Scientist: The target's only cysteine sits in a loop, right beside a tryptophan. The protein is a DUF7683 domain-containing protein from Shewanella, possibly just one domain of it, and the design is a 72-residue minibinder.

Target: MSKWYVVWYEKNGEKMIGEQSIALTLPEIREVLGVEADNPLEGCWPVKEGAAKHLSERVDMTINLVKFDYFLESYS

Starting binder: SRFALRGKPRERRAAFARMAMNLSDEQWAAIKSGSPNSPIARLWSELLRELDGVTDEAAFESILDRFRAAVQ

Predicted structure:
């Protein structure tokens, strides 16, 4: 069972600002990222504008793409 | 094939994240499709596989540089 996290960095910077666990299912993660139902979800996935909207509808986070770069990552 | 960044130092995760965010929307659309006929989707999968076993900072950066060159 994979655990999923949102990780964010300063916009265009190297400083990692935060990391937060999220309680989304695999189908929800695929919907947020806009990937196919059979996507294995390996790797680290950028949260761009479309994904950010979907993510903010499902988790209690304020997402500011002007200030930060966001990623979805899994740890098993 | 394991999640390549799992357990990596924060500096390596940051370098990967910066590279990943610099890909174009078209490149990301191709990666998200996951098609085996998509050259960039194949390159992305190979990148993650190569990064999984690397422990050296210079080797890590070299792998990222090769990917950047390959997607131009």
């Amino acid at each position: 069972m994979s655990k999923w996290y949102v990780v964010w960095y300063e916009k265009n910077g190297e400083k990692m600002i935060g990391e937060q666990s999220i309680a989304l299912t695999l189908p929800e993660i695929r919907e947020v990222l806009g990937v196919e139902a059979d996507n294995p979800l390996e790797g680290c996935w950028p949260v761009k504008e479309g994904a950010a909207k979907h993510l903010s509808e499902r988790v209690d986070m304020t997402i500011n793409l002007v200030k930060f770069d966001y990623f979805l990552e899994s740890y098993s | 094939s394991r999640f390549a960044l799992r357990g990596k130092p924060r500096e390596r995760r940051a370098a990967f994240a910066r590279m990943a965010m610099n890909l174009s929307d078209e490149q990301w659309a191709a990666i998200k499709s996951g098609s085996p006929n998509s050259p960039i989707a194949r390159l992305w999968s190979e990148l993650l596989r190569e990064l999984d076993g690397v422990t050296d900072e210079a080797a890590f950066e070299s792998i990222l540089d090769r990917f950047r060159a390959a997607v131009q």

Colleague: Every structure and every change in binding here is computed, not measured. Each design is compared with the reference, the best one so far.

Scientist: Take M21K. In the binder's first helix, M21 rests against the target's P46, K48, D69 and F71. What does lysine do?

Colleague: It is predicted to be strongly advantageous, and this design becomes the reference. K21 hydrogen-bonds to target N12, and the binder shifts. Its R10 gains target E73 and Y75, while its R13 loses target E19. The benefit may owe more to this repositioning than to the lysine's own bond.

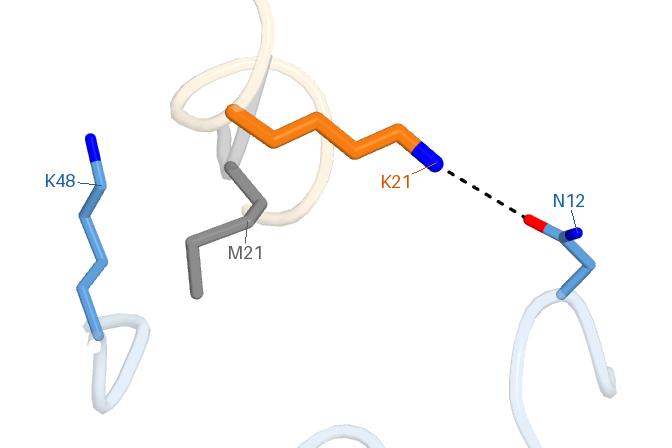
M21K near target N12 and K48, the old binder laid onto the new pose, with the old side chain gray, the new one orange and target residues blue. Dashes in these pictures mark polar contacts in a single prediction; the text follows the consensus of the predictions, so the two can differ.

Scientist: Binder R10 now lies against target M16 and Y75, hydrogen-bonds to Y75, and forms salt bridges with E19 and E73. What about R10P?

Colleague: The prediction is heavy damage. Proline keeps no lasting contact, and the pose moves. Losing a positive charge beside those glutamates probably matters, and proline may also strain the helix.

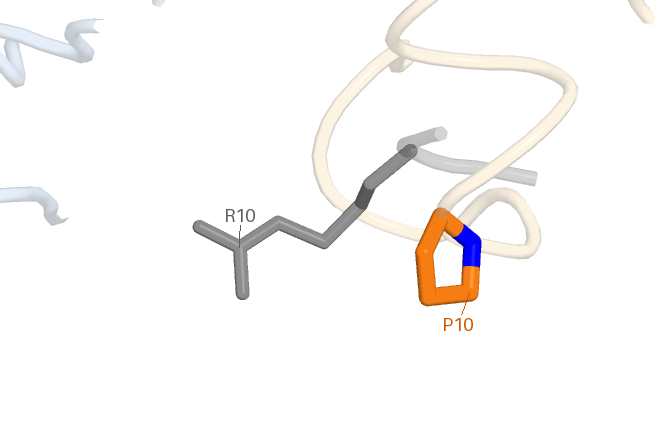
R10P, with the old binder laid onto the new pose and no target residue close enough to draw.

Scientist: And E11N with R13F? In that same helix, E11 touches target Y9, and R13 touches target C44.

Colleague: Together they are predicted to be very damaging. No reliable binding arrangement emerges, so neither edit can be singled out.

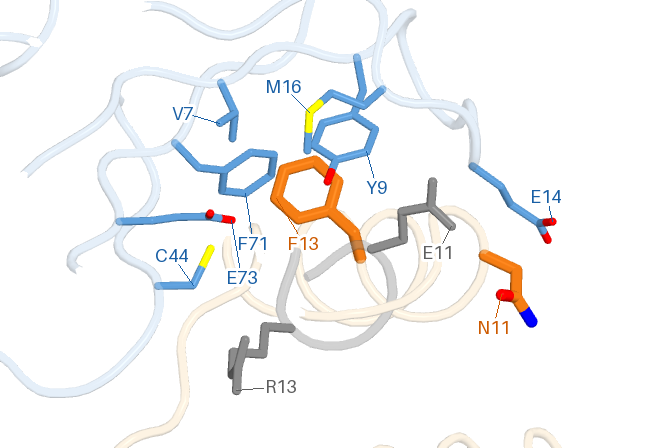
E11N and R13F laid onto the earlier pose, with target Y9, E14, M16, C44 and F71.

Scientist: Suppose only the glutamate against target Y9 changes, with E11L.

Colleague: That is also predicted to do severe damage, leaving the binder's placement uncertain. Leucine could in principle pack against a tyrosine, so the site may prefer glutamate's charge or shape.

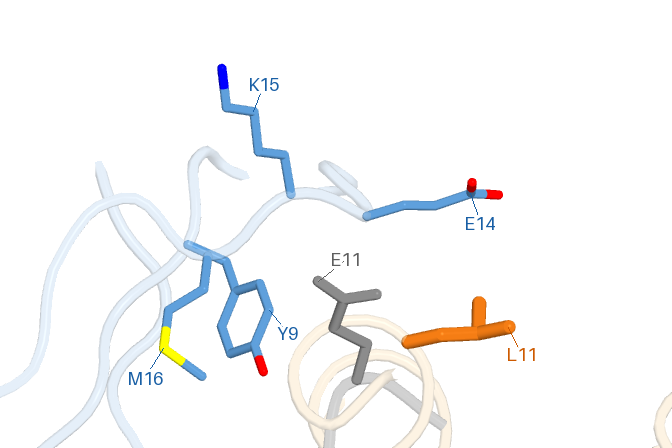
E11L laid onto the earlier pose, beside target Y9, E14, K15 and M16.

Scientist: Consider R18W with K32R. Binder R18 hydrogen-bonds to the backbone of target E10 and G13, lies against N12 and F71, and pairs with D69. In the second helix, K32 touches target V35 and bonds through its backbone to E36 and N39.

Colleague: The pair is predicted to be highly damaging, with no dependable pose. Tryptophan cannot reproduce arginine's polar network, a plausible cause, though K32R may contribute.

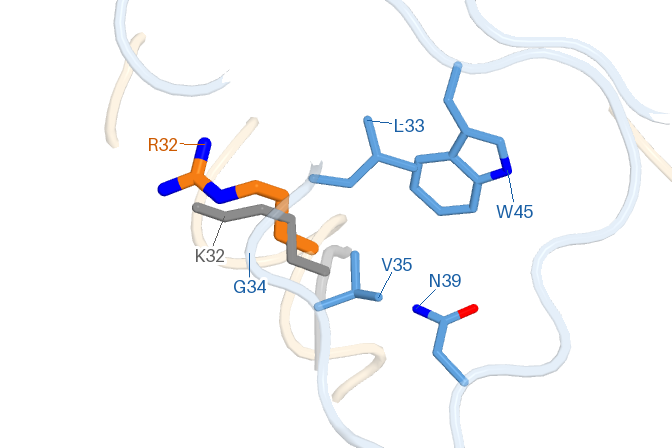
K32R beside target L33, G34, V35, N39 and W45.

Scientist: The binder's W44, in the third helix, only grazes the target's C44 and P46. How does W44V fare?

Colleague: It is predicted to be severely damaging, and the binder finds no convincing position. Such light contacts don't explain that. Perhaps the large ring supports the binder's own fold.

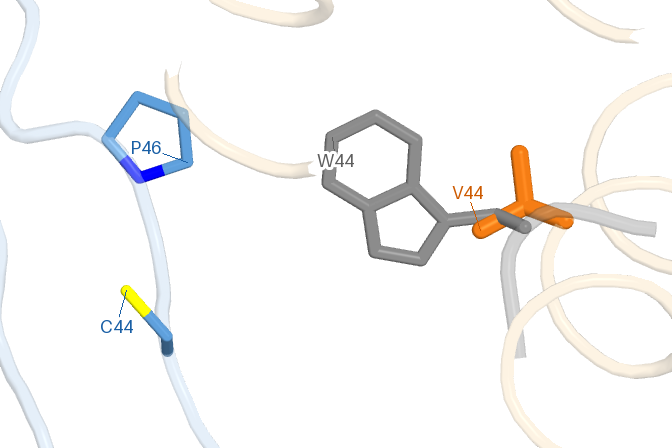
W44V near target C44 and P46.

Scientist: L47, in the same helix, has no persistent contact with the target. What happens with L47S?

Colleague: It is predicted to be advantageous, and joins M21K in the reference. Serine stays clear of the target too, but binder W44 now packs against target P46. The effect seems indirect, perhaps a small adjustment of the helices.

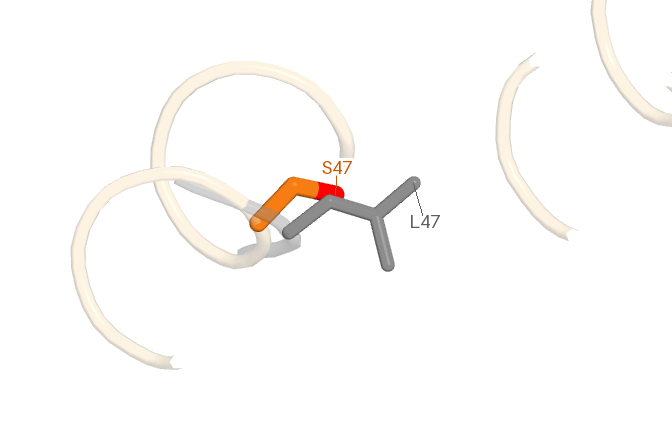
L47S, with no target residue near enough to draw.

Scientist: In this reference, binder E11 touches target Y9 and K15. What does E11V do?

Colleague: Valine is predicted to be damaging. It touches target E14 instead, and binder W44 loses target P46. Glutamate may suit the neighboring positive K15 better than either hydrophobic replacement.

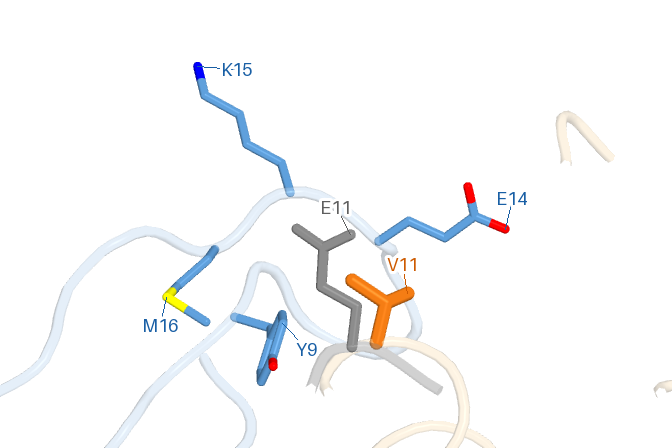
E11V with target Y9, E14, K15 and M16.

Scientist: What about K8L? That lysine sits in the binder's opening loop, with no regular target partner.

Colleague: The predicted damage is large. Leucine has no partner either, but binder R6 and R10 lose their salt bridges to target E14 and E73, respectively. Binder R13 picks up E73, and K21 pairs with target D69 while nearing the positive K11. The loop may help position the first helix.

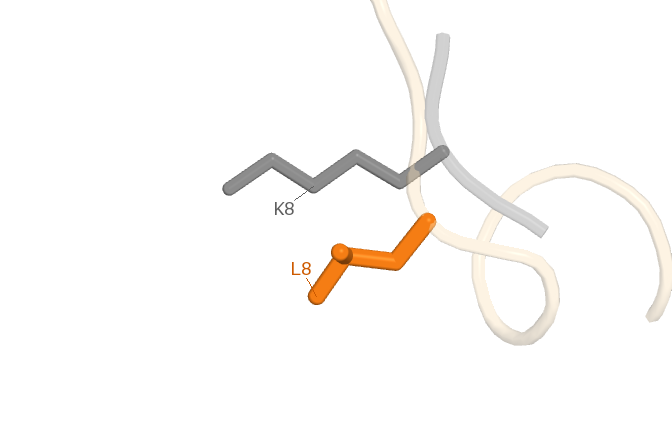
K8L, with no target residue within drawing range.

Scientist: Take K32I with R49W. Binder K32 meets target V35, E36 and N39, while R49, in the third helix, forms a salt bridge with target E42.

Colleague: This design is predicted to be very damaging. I32 keeps V35 and N39 and adds target W45, but loses the E36 backbone bond. W49 has no stable contact. Lost polar interactions may outweigh the added packing, though the blame can't be divided.

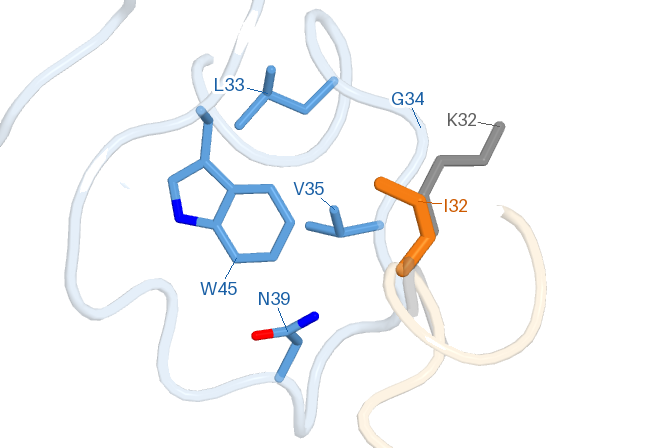
K32I among target L33, G34, V35, N39 and W45.

Scientist: And R6Y with A17I? Binder R6, in the opening loop, pairs with target E14. A17, in the first helix, fits against target C44 and F71.

Colleague: Severe damage is predicted, and no trustworthy pose remains. Isoleucine may crowd a space that fits alanine, but the tyrosine could also be responsible.

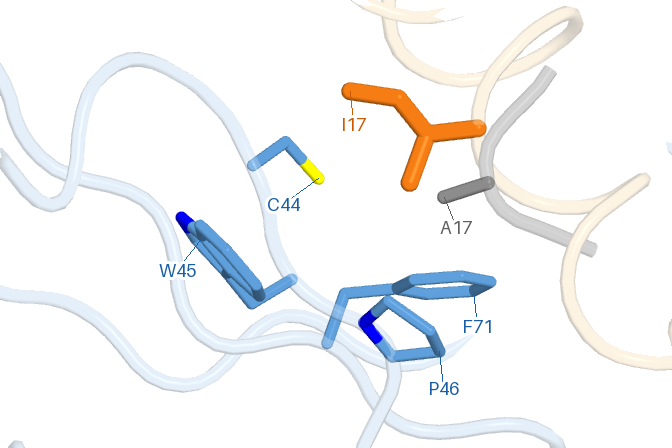
A17I against target C44, W45, P46 and F71.

Scientist: How about R13V with S33T? Binder R13 touches target C44, and S33, in the second helix, just brushes target E36, D38 and N39.

Colleague: They are predicted to be highly damaging, with the docking left unresolved. Both new side chains branch close to the backbone, which helices tend to disfavor, so either could be the cause.

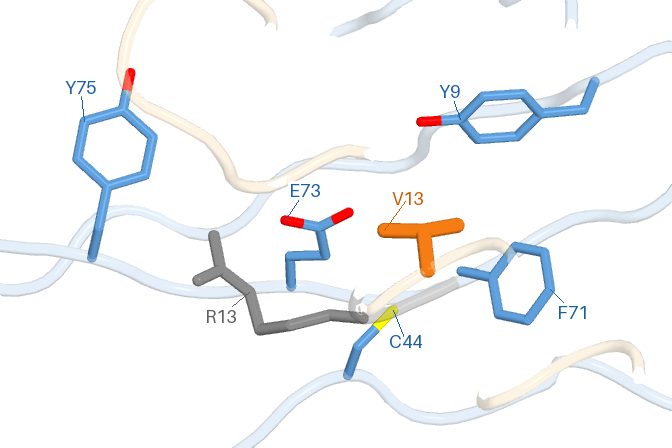
R13V with target Y9, C44, F71, E73 and Y75.

Scientist: What of R18Q alone, at the arginine that holds target D69 and the backbone of E10 and G13?

Colleague: Glutamine is predicted to be strongly damaging. It hydrogen-bonds to D69 and touches F71, but the salt bridge and backbone bonds disappear. This site seems to need arginine's reach, charge and hydrogen-bond donors together.

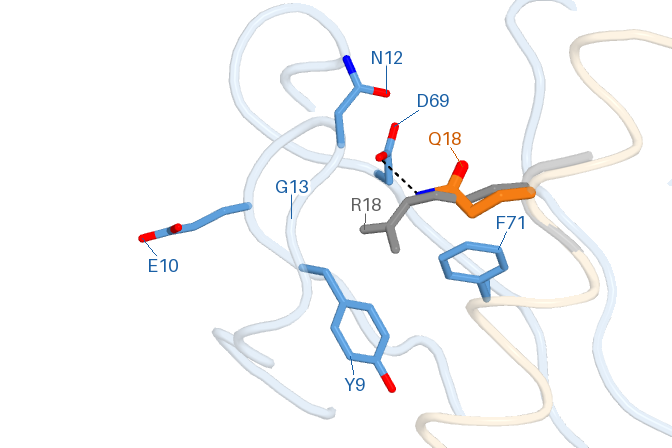
R18Q among target Y9, E10, N12, G13, D69 and F71.

Scientist: And R6Y by itself, replacing the binder's partner for target E14?

Colleague: It is predicted to be damaging, though less so than with A17I. Tyrosine only skims E14, and the missing salt bridge probably explains the cost. The comparison suggests that A17I adds harm of its own.

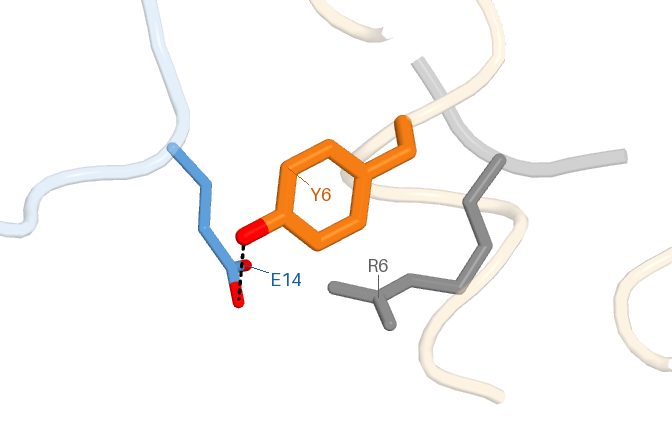
R6Y beside target E14.

Scientist: Binder R13 leans on target C44. What does R13M do?

Colleague: Methionine is predicted to be tolerated, with about the same result, so the reference stays. It keeps the C44 contact. A long, flexible side chain seems sufficient here, even without a charge.

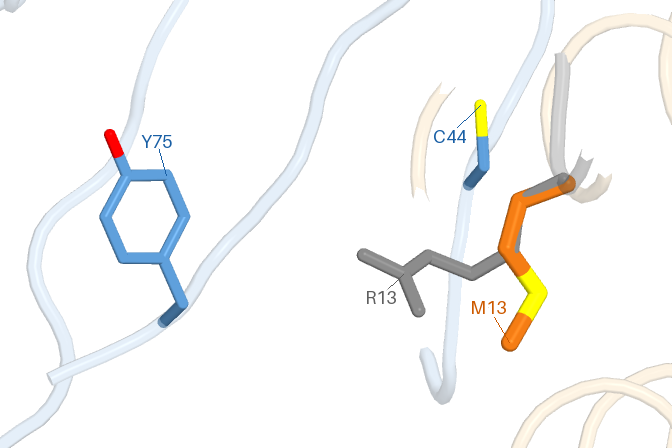
R13M near target C44 and Y75.

Scientist: Consider R18Y with L48H. Binder R18 has its network around target D69, while L48, in the third helix, only lightly meets target E42, G43 and C44.

Colleague: The combination is predicted to be badly damaging. H48 packs against G43 and C44 and bonds to the C44 backbone. Y18 bonds to target N12 and touches D69, but loses the salt bridge and backbone bonds. Given R18Q, the tyrosine is the likelier cause, though it isn't isolated.

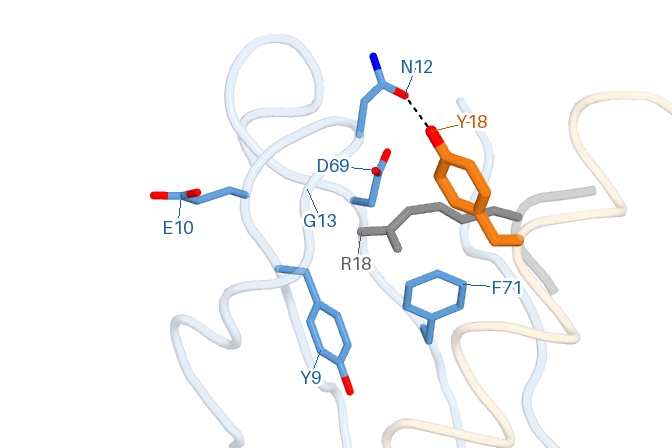
R18Y among target Y9, E10, N12, G13, D69 and F71.

Scientist: What about R10G, at the arginine spanning target M16, E19, E73 and Y75?

Colleague: Glycine is predicted to do major damage. Only a backbone hydrogen bond to target Y9 is present. Since glycine and proline both lose the side-chain contacts, those probably matter greatly, although both are also poor helix formers.

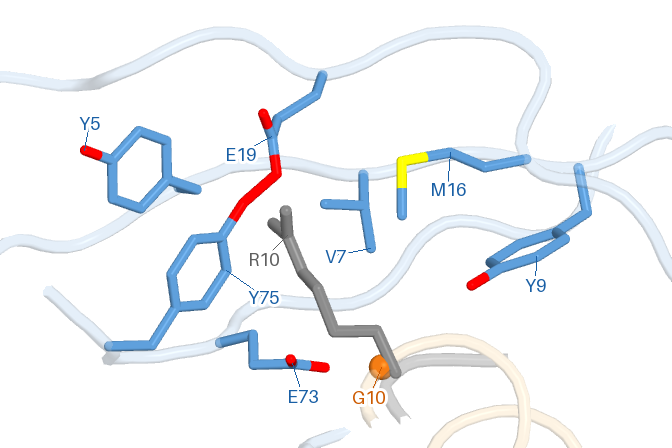
R10G facing target Y9, M16, E19, E73 and Y75.

Scientist: Take K32Q with L48Q. Binder K32 meets target V35, E36 and N39, and L48 sits loosely by target E42, G43 and C44.

Colleague: This pair is predicted to be advantageous, and both enter the reference. Q32 keeps the earlier contacts, touches target G34 and hydrogen-bonds to the L33 backbone. Q48 packs against E42 and G43 and bonds to the C44 backbone. Glutamine's amide seems well suited to exposed backbone, but neither edit can take the credit alone.

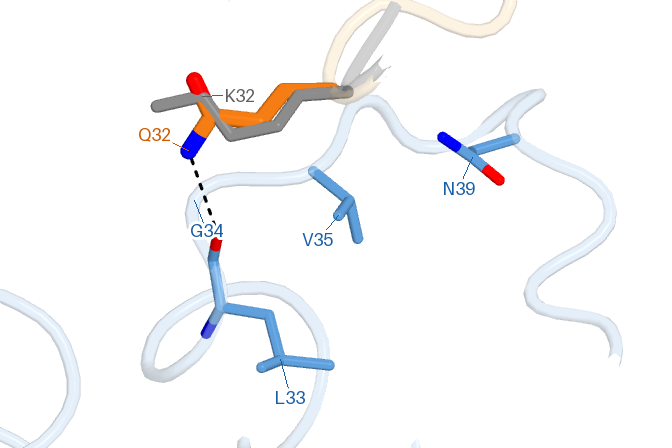
K32Q beside target L33, G34, V35 and N39.

Scientist: And R49K, where the binder's arginine pairs with target E42?

Colleague: It is predicted to be tolerated, with no clear change, so arginine stays. Lysine touches E42 without the salt bridge, suggesting that this particular bridge is dispensable.

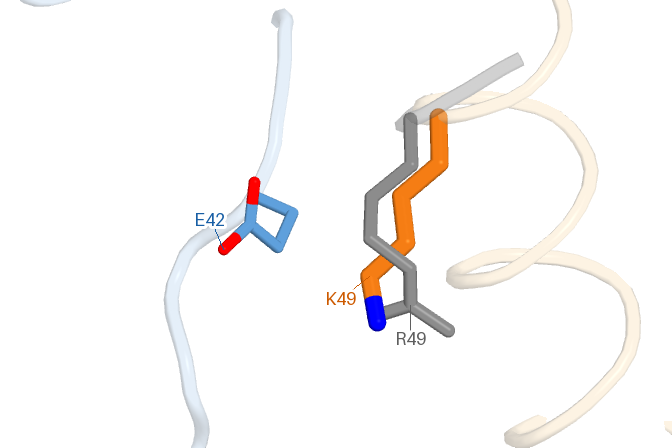
R49K next to target E42.

Scientist: Which design is best overall?

Colleague: The one carrying M21K, K32Q, L47S and L48Q. It is predicted to bind far better than the start, with a confidently modelled interface.

Its sequence: SRFALRGKPRERRAAFARMAKNLSDEQWAAIQSGSPNSPIARLWSESQRELDGVTDEAAFESILDRFRAAVQ

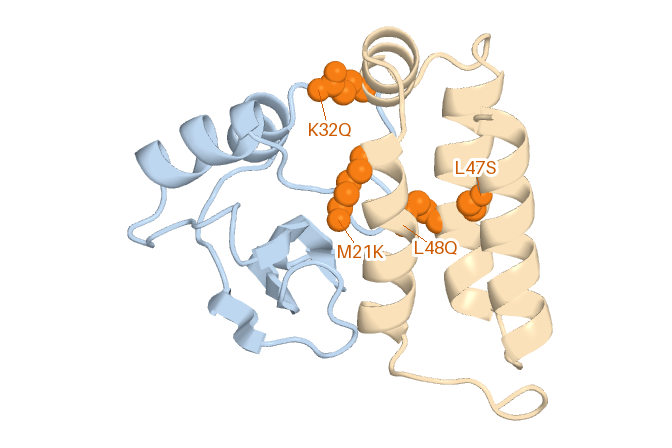
The whole final complex, target pale blue and binder pale orange, with side chains that differ from the start as orange spheres.

Scientist: So what does this target want from a binder?

Colleague: The predictions favor arginines at binder positions 10 and 18, one facing target E19, E73 and Y75, the other D69 and the nearby loop backbone. They also favor R6 near target E14, glutamate at 11 by target Y9, and lysine at 21 by target N12. Position 17 seems to need a small side chain against target C44 and F71, while 13 accepts arginine or methionine.

Around target W45 and P46, the model places binder W28, I31 and W44, though only W44 is tested. Glutamines at 32 and 48 are favored as a pair for bonding to the target's backbone, and 49 takes arginine or lysine. The predictions argue against replacing R10 or R18, putting hydrophobic residues at 11, or shrinking W44. Even positions off the interface count, with lysine favored over leucine at 8 and serine over leucine at 47.